# Fitting an antibody to an acidic helical surface

A surface rich in carboxylates is an awkward thing to bind. Each one is comfortable in water, and a binder that covers it must replace that water with hydrogen bonds or opposite charge while also fitting the nonpolar patches nearby. That is the problem posed by this largely helical site on an HTH MarR-type domain-containing protein from Alteromonadaceae. All structures and binding effects described here are computed, and none has been measured.

The target sequence: MADSTDTFSKIAVLQKLLLSSKIANKRMDEVFSEIDLKKSSFEVLAALLNAAPEYALTPNKLMELTHITSGSMTTRIDKLSKKGWVERISNSSDKRSIKVALTDSGRSVIESAVAKHEEAVDKLLGNLTDKEQQRLLKLLCKLTD

The starting antibody Fv: VH: EVQLVESGGGLVQPGKSLKLSCEASGFLVEYQGMHWVRQAPGRGLESVAYISYGGILKKYADAVKGRFTVSRDNAKNLLFLQMNILKSEDTAMYYCARQDYKRSYWGQGTMVTVSS VL: DIQMTQSPSSLPASLGDRVTINCQASQDIGDDVNWYQQKPGKAPKLLIYYASNLADGVPSRFSGSGSGRDSSFTISSLESEDIGSYYCQQKDNGFLTFGPGTKLEIK

Predicted starting complex, target first:
Amino acid sequence: MADSTDTFSKIAVLQKLLLSSKIANKRMDEVFSEIDLKKSSFEVLAALLNAAPEYALTPNKLMELTHITSGSMTTRIDKLSKKGWVERISNSSDKRSIKVALTDSGRSVIESAVAKHEEAVDKLLGNLTDKEQQRLLKLLCKLTD
Amino acid sequence: EVQLVESGGGLVQPGKSLKLSCEASGFLVEYQGMHWVRQAPGRGLESVAYISYGGILKKYADAVKGRFTVSRDNAKNLLFLQMNILKSEDTAMYYCARQDYKRSYWGQGTMVTVSS
Amino acid sequence: DIQMTQSPSSLPASLGDRVTINCQASQDIGDDVNWYQQKPGKAPKLLIYYASNLADGVPSRFSGSGSGRDSSFTISSLESEDIGSYYCQQKDNGFLTFGPGTKLEIK
């Protein structure tokens, strides 16, 4: 059957964009579900991993880097602490405040998650050549300007 | 077109240091997982170092931990391997590589010979 | 750490033979195994990705399969240009892990 892929339509472009976003989200959710890690938790742990060599940041710095609200950040840190992935430590530069630090277990979790996330992005875009990916990025940037 | 070109190999004495470079074209190294893989003469492939997208995760083979460091210069689109305290068993062809889901890209390699 | 083994380590074969190389991981890796060919003096070339998928431009005489800890690579009818070494490979949290290789020789 001849299909409509050769026929341009503004509605078809919008529908494919929305479908592509849903597929991307679903595949990222599968990665996080496989390792029992919420997306917001991934973002917190990744920020801590990037804060080598201390692997520790204040909650205010975490909110700045992740754009997570104050109430949500407190809840997230509590959940991660209960899992044994982070711990609260004293801030040597301001004893009235605390830093959130990766534990050895938390570091192992986020290192695996970063690798799996990279692989999932590679899979998602795998049918596009590097040139096609560059062109797509250009078009998406124009779309959102 | 994606290309990877290694450089900086040569003959060095044991205990000395050497820094390898990999020049990438056709993509940005900042946004890719990148690898250094070596092959001793007549031997198999051995992955030496990995650096994730964004540079937030680095991993090394046990044989080189503490001696080798992978890094990159995003502005110049270069990947590096700093090799310290070189040993004769580090003698190998060193490849810079990128492996995607369904494709891989390798340079021609640069030869490192560690000998008195 | 995931360890990979291959058998056989050396494989003499005749043109037209069906050739099979086996790979085993130290733990369950599912279908996360690639196969590389390396011809003498050349960089490795990806042949098979994710156990059974042919990379672009790879002849259909090459195939792969695998799940769990075990995978295999087959050349249905050996050709003279197929000489070289073959490696199974997987990613261990981003880090590439290669099998020890199989040297394929034409008799």

Residues are numbered sequentially along each chain, not by an antibody scheme. At the start, the heavy chain reaches from target Asn50 and Glu111 through Glu118 to Asp130 and Gln134, while the light chain sits near target Glu119. Each design is built on and compared with the working design, the best so far.

Design 1. Light-chain D32K and Y50L leave predicted affinity about the same. Lys32 removes an acid from beside target Glu119 but only grazes that residue. Leu50 gives up the tyrosine's hydrogen bond to Glu119 and its packing against target Lys123. Relief of repulsion may offset the lost contacts. The starting antibody remains the working design.

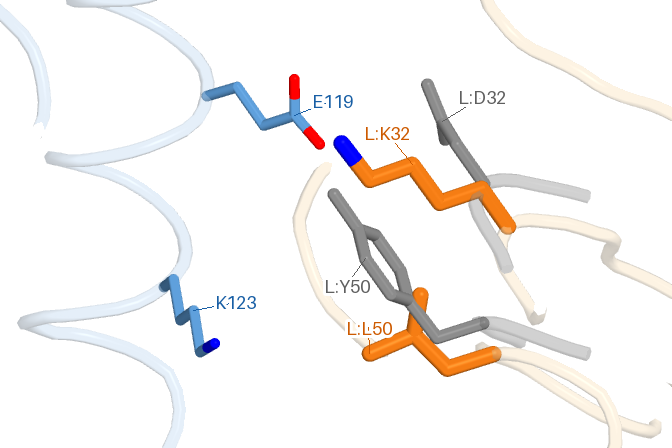
Light-chain D32K and Y50L near target Glu119 and Lys123, with old side chains gray, new ones orange and target residues blue. Only one of the repeated predictions is pictured each time, with dashes for its possible hydrogen bonds; the text counts only contacts that most of the models share.

Design 2. Heavy-chain I56S and L57E are predicted to impair binding severely. In CDR-H2, Ile56 originally rests against target Asn50 and Val114, and Leu57 against Glu111 and Val114. The variant has no reliable placement, so its contacts are unknown. Removing nonpolar cover from Val114 and putting an acid near Glu111 are plausible causes.

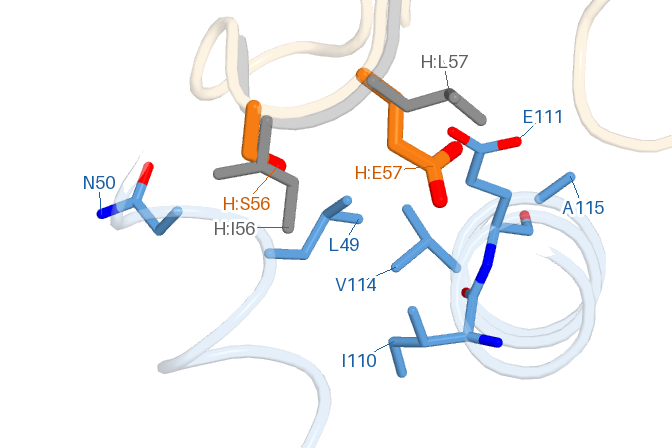
Heavy-chain I56S and L57E, laid onto the earlier pose, near target Asn50, Glu111 and Val114.

Design 3. With heavy-chain Y50D and R98K plus light-chain Y50I, predicted affinity falls sharply. The replaced tyrosines hydrogen-bond to target Glu118 and Glu119, respectively, and Arg98 forms a salt bridge with target Asp130. No trustworthy pose emerges. Lysine keeps the charge, but neither aspartate nor isoleucine can stand in for a hydroxyl donor, which may explain the loss.

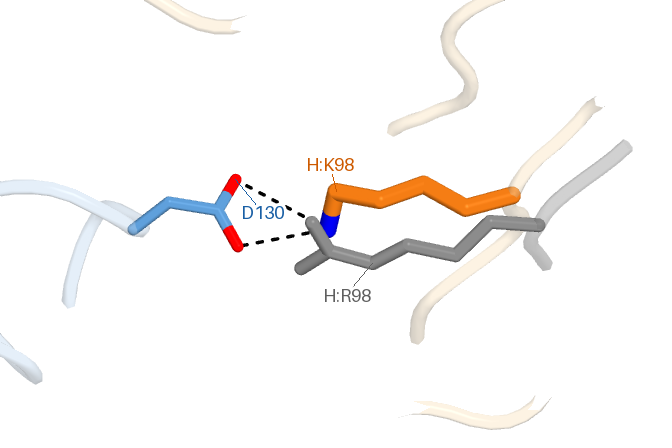
Heavy-chain R98K beside target Asp130.

Design 4. Heavy-chain I56T and Y101I, together with light-chain Y50G, give a design predicted to bind far worse. Ile56 becomes smaller and more polar, CDR-H3 loses the ring that lies against target Asp122 and Lys123, and the light chain loses its donor to Glu119. The complex cannot be modelled with confidence, and no one mutation can be blamed.

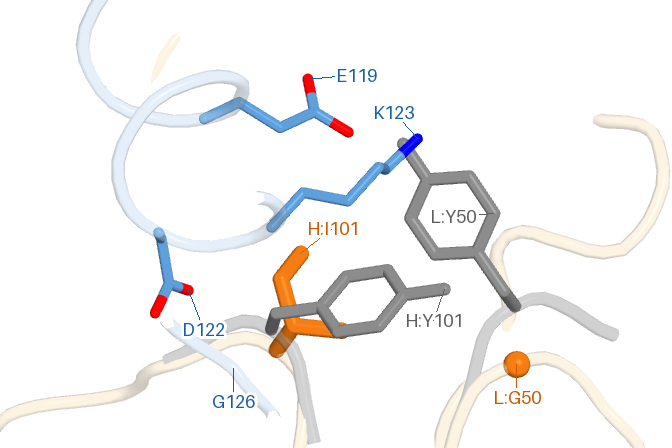
Heavy-chain Y101I and light-chain Y50G near target Glu119, Asp122 and Lys123.

Design 5. Heavy-chain L57M with light-chain D32R is predicted to improve binding. Met57 preserves the leucine's packing against target Glu111 and Val114, while Arg32 turns a repulsion with target Glu119 into a salt bridge. Heavy-chain Lys59 also gains a salt bridge to Glu111. Arginine's long reach and broad charged tip may achieve what lysine did not in design 1, though the two mutations are not tested separately. This becomes the working design.

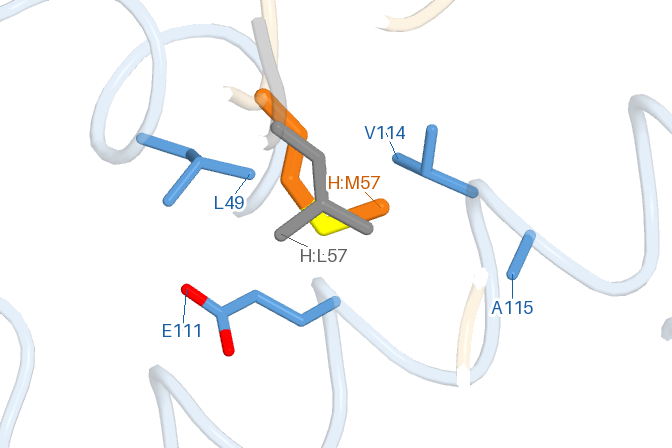
Heavy-chain L57M among target Leu49, Glu111, Val114 and Ala115.

Design 6. Heavy-chain Y50E, S52D and Y105F underperform by a wide margin in silico. Glu50 loses the hydrogen bond to target Glu118, and Asp52 puts negative charge near it where serine made only light contact. The backbone bond from heavy-chain Gly33 to Glu118 also goes, and Phe105 loses the tyrosine's faint contact with target Asp130. Heavy-chain Arg103 gains a salt bridge to Asp130, apparently too little to offset the disruption around Glu118.

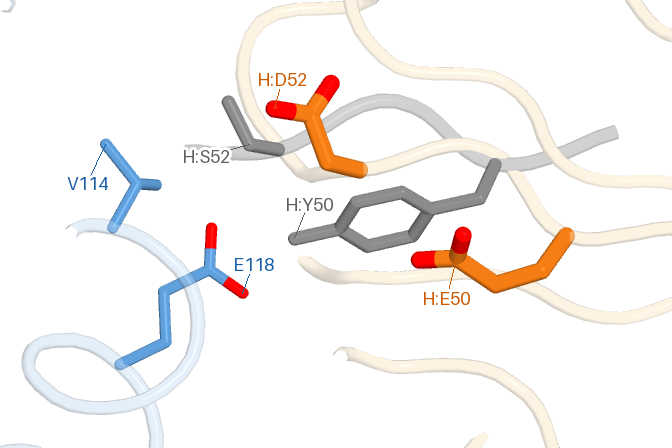
Heavy-chain Y50E and S52D near target Val114 and Glu118.

Design 7. Predicted affinity is much lower with heavy-chain Y50R and M57H and light-chain N93K. The new contacts look attractive: Arg50 forms a salt bridge with target Glu118, His57 hydrogen-bonds to target Glu111, and Lys93 keeps the asparagine's contact with target Ser112. However, heavy-chain positions 56 and 57 both lose their packing on target Val114, and the Gly33 backbone bond and Lys59 salt bridge vanish. Complementary charge seems insufficient when the surrounding fit suffers.

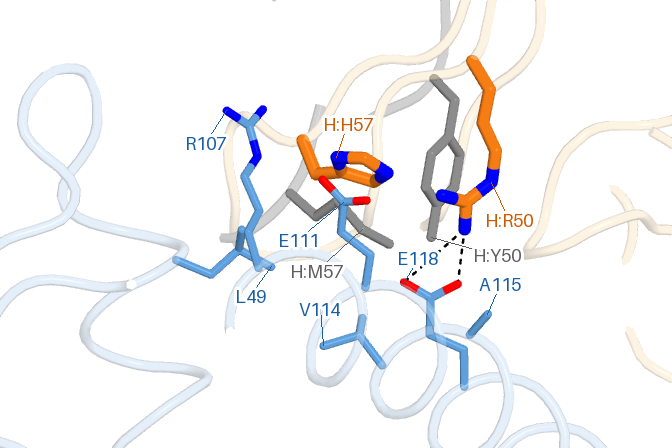
Heavy-chain Y50R and M57H near target Glu111, Val114 and Glu118.

Design 8. The pair of heavy-chain mutations I56V and K102R is predicted to bind worse. Val56 still touches target Asn50 and Val114, and Arg102, like the lysine, lies against target Gly126 and hydrogen-bonds to Asn127. Elsewhere, heavy-chain Tyr53 loses its backbone bond to target Glu118. The shorter valine might let CDR-H2 shift, but the contacts do not settle the cause. Design 5 remains the working design.

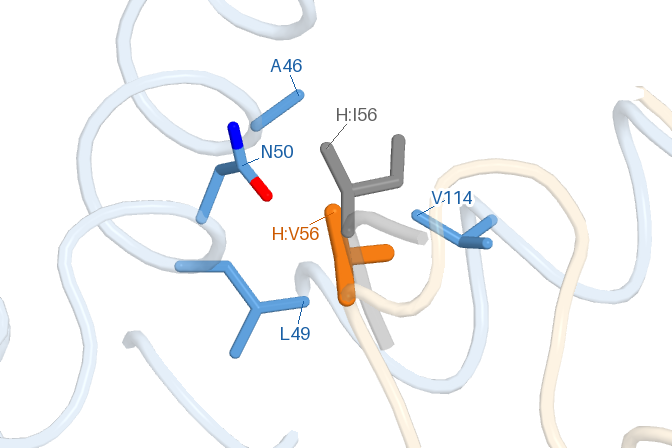
Heavy-chain I56V near target Leu49, Asn50 and Val114.

Design 9. With heavy-chain Q32S, G54F and K102R, predicted affinity rises. Ser32 skims target Glu118, as the glutamine did, and Phe54 adds a glancing contact with target Asn50. Arg102 retains the contacts with Gly126 and Asn127. Heavy-chain Tyr105 gains a hydrogen bond to target Asp130, although Ile56 loses packing on Asn50 and Val114. These shifts offer no clear explanation, and K102R appears in both a loss and a gain. All three mutations enter the working design.

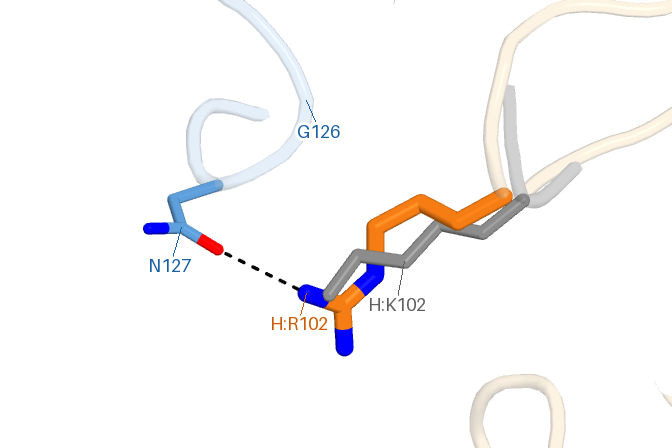
Heavy-chain K102R beside target Gly126 and Asn127.

Design 10. Heavy-chain F54N and light-chain G94S are predicted to impair binding greatly. Asn54 gains a hydrogen bond to target Asn50, and Ser94 brushes target Glu118 as well as Ala115, which the glycine already grazed. Meanwhile, heavy-chain Tyr53 loses its packing on target Val114 and His117 and its hydrogen bond to His117. Dislodging that ring probably costs more than the new bond returns.

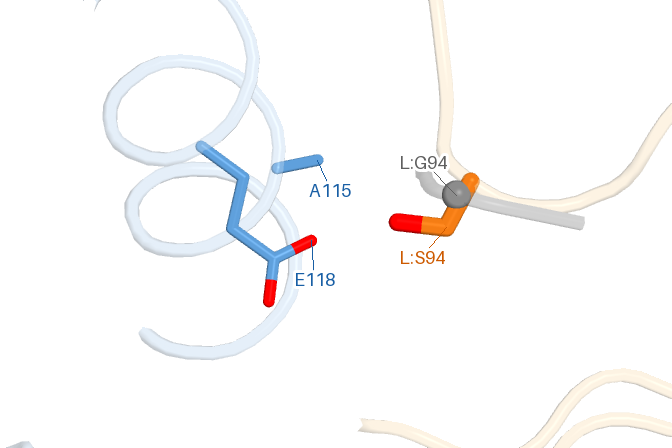
Light-chain G94S near target Ala115 and Glu118.

Design 11. Combining heavy-chain Y50D and Y53F with light-chain G94A makes predicted affinity drop steeply. Asp50 no longer engages target Glu118. Phe53 keeps its backbone bond and packing there, but lacks the hydroxyl for target His117 and trades contact with His117 and Val114 for Val121. Ala94 makes no lasting contact. The loss of both tyrosine hydroxyls is a likely contributor.

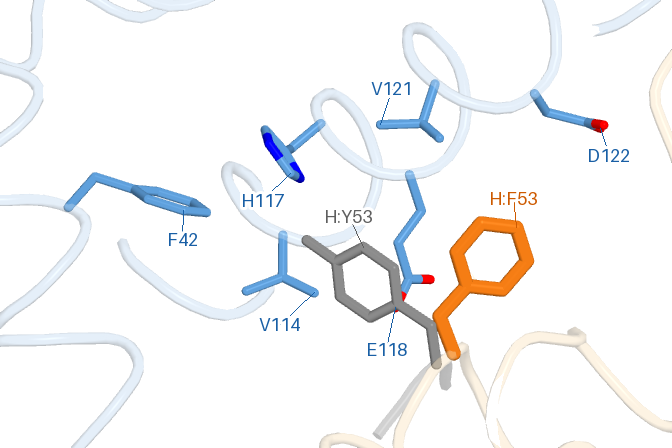
Heavy-chain Y53F among target Val114, His117, Glu118 and Val121.

Design 12. Heavy-chain L28I and K58Q with light-chain V33L outperform the working design in silico. In CDR-H1, Leu28 had no stable contact, whereas Ile28 nestles against target Gln133, Gln134 and Leu137. Positions 58 and 33 stay off the interface before and after. Heavy-chain Phe27 gains packing on target Asp130, while Gly26 loses its backbone bond to Gln134. The isoleucine's branched shape is the most direct explanation, although its companions could act indirectly. All three are carried forward.

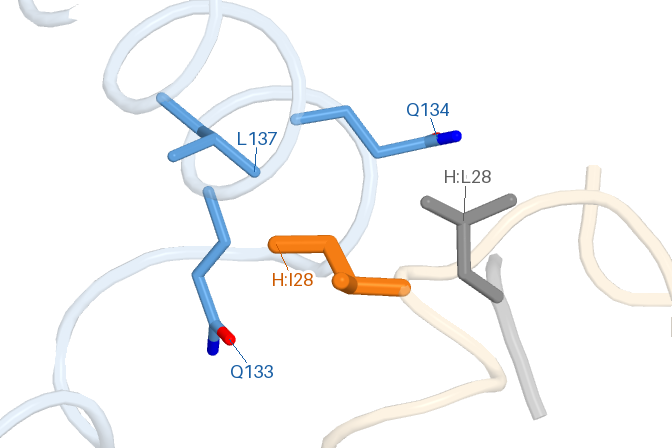
Heavy-chain L28I against target Gln133, Gln134 and Leu137.

Design 13. Predicted affinity is far lower with heavy-chain S52K and light-chain R32Q and G94T. Gln32 lacks the charge behind the salt bridge to target Glu119. The other mutations enlarge small residues that sat near target Val114 and Glu118 (Ser52) and Ala115 (Gly94). Crowding is possible, but there is no dependable pose to confirm it.

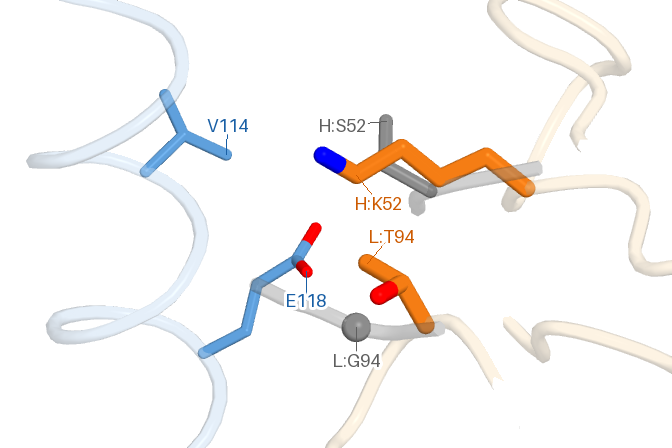
Heavy-chain S52K and light-chain G94T near target Val114 and Glu118.

Design 14. Heavy-chain R102G with light-chain Y50R and N93Y is predicted to bind much worse. Gly102 abandons target Gly126 and Asn127. Arg50 replaces the hydrogen bond to target Glu119 with a positive charge near target Lys123, while Tyr93 keeps the contact with target Ser112. Heavy-chain Ile28 also loses its packing. Even on an acidic surface, an arginine can apparently meet an unfavorable neighbor.

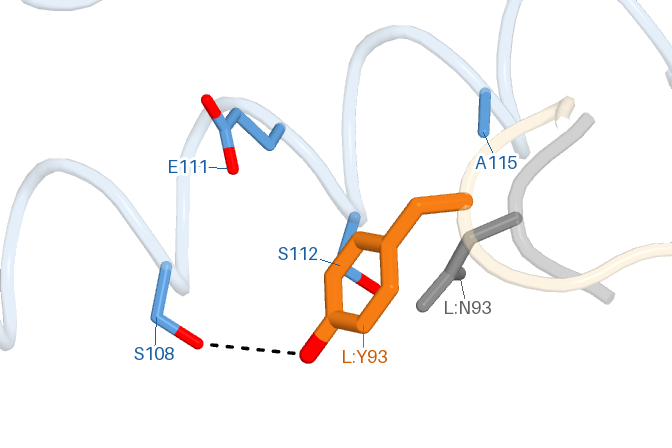
Light-chain N93Y near target Glu111, Ser112 and Ala115.

The best overall is design 12, which has a confidently modelled interface and is predicted to bind far better than the start. It carries heavy-chain L28I, Q32S, G54F, L57M, K58Q and K102R, and light-chain D32R and V33L.

Its sequence: VH: EVQLVESGGGLVQPGKSLKLSCEASGFIVEYSGMHWVRQAPGRGLESVAYISYFGIMQKYADAVKGRFTVSRDNAKNLLFLQMNILKSEDTAMYYCARQDYRRSYWGQGTMVTVSS VL: DIQMTQSPSSLPASLGDRVTINCQASQDIGDRLNWYQQKPGKAPKLLIYYASNLADGVPSRFSGSGSGRDSSFTISSLESEDIGSYYCQQKDNGFLTFGPGTKLEIK

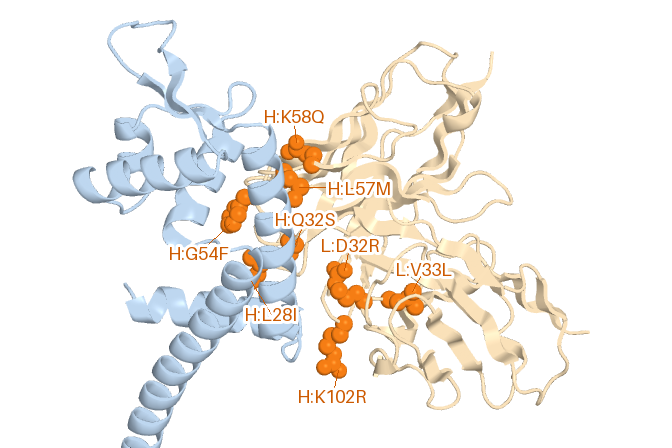
The final complex, with the target pale blue, the binder pale orange and side chains that differ from the start as orange spheres.

What does this target want? With the caution that mutations always came in groups, the predictions favor tyrosines at heavy-chain 50 and 53, which, with the Gly33 backbone, hold target Glu118 and His117. They favor well-placed positive charges: light-chain Arg32 at target Glu119, heavy-chain Lys59 at Glu111 and heavy-chain Arg98 at Asp130. They also favor nonpolar heavy-chain residues, with Ile56 and Met57 over target Val114 and Ile28 against Leu137. In CDR-H3, Tyr101 covers target Asp122 and Lys123, and a long basic residue at 102 reaches Asn127.

The predictions argue against acids near target Glu111 or Glu118, polar replacements at heavy-chain 56 and 57, added positive charge beside target Lys123, and enlarging heavy-chain Ser52 or light-chain Gly94. Every design that replaces heavy-chain Tyr50 fares far worse in silico, even when the replacement makes a salt bridge.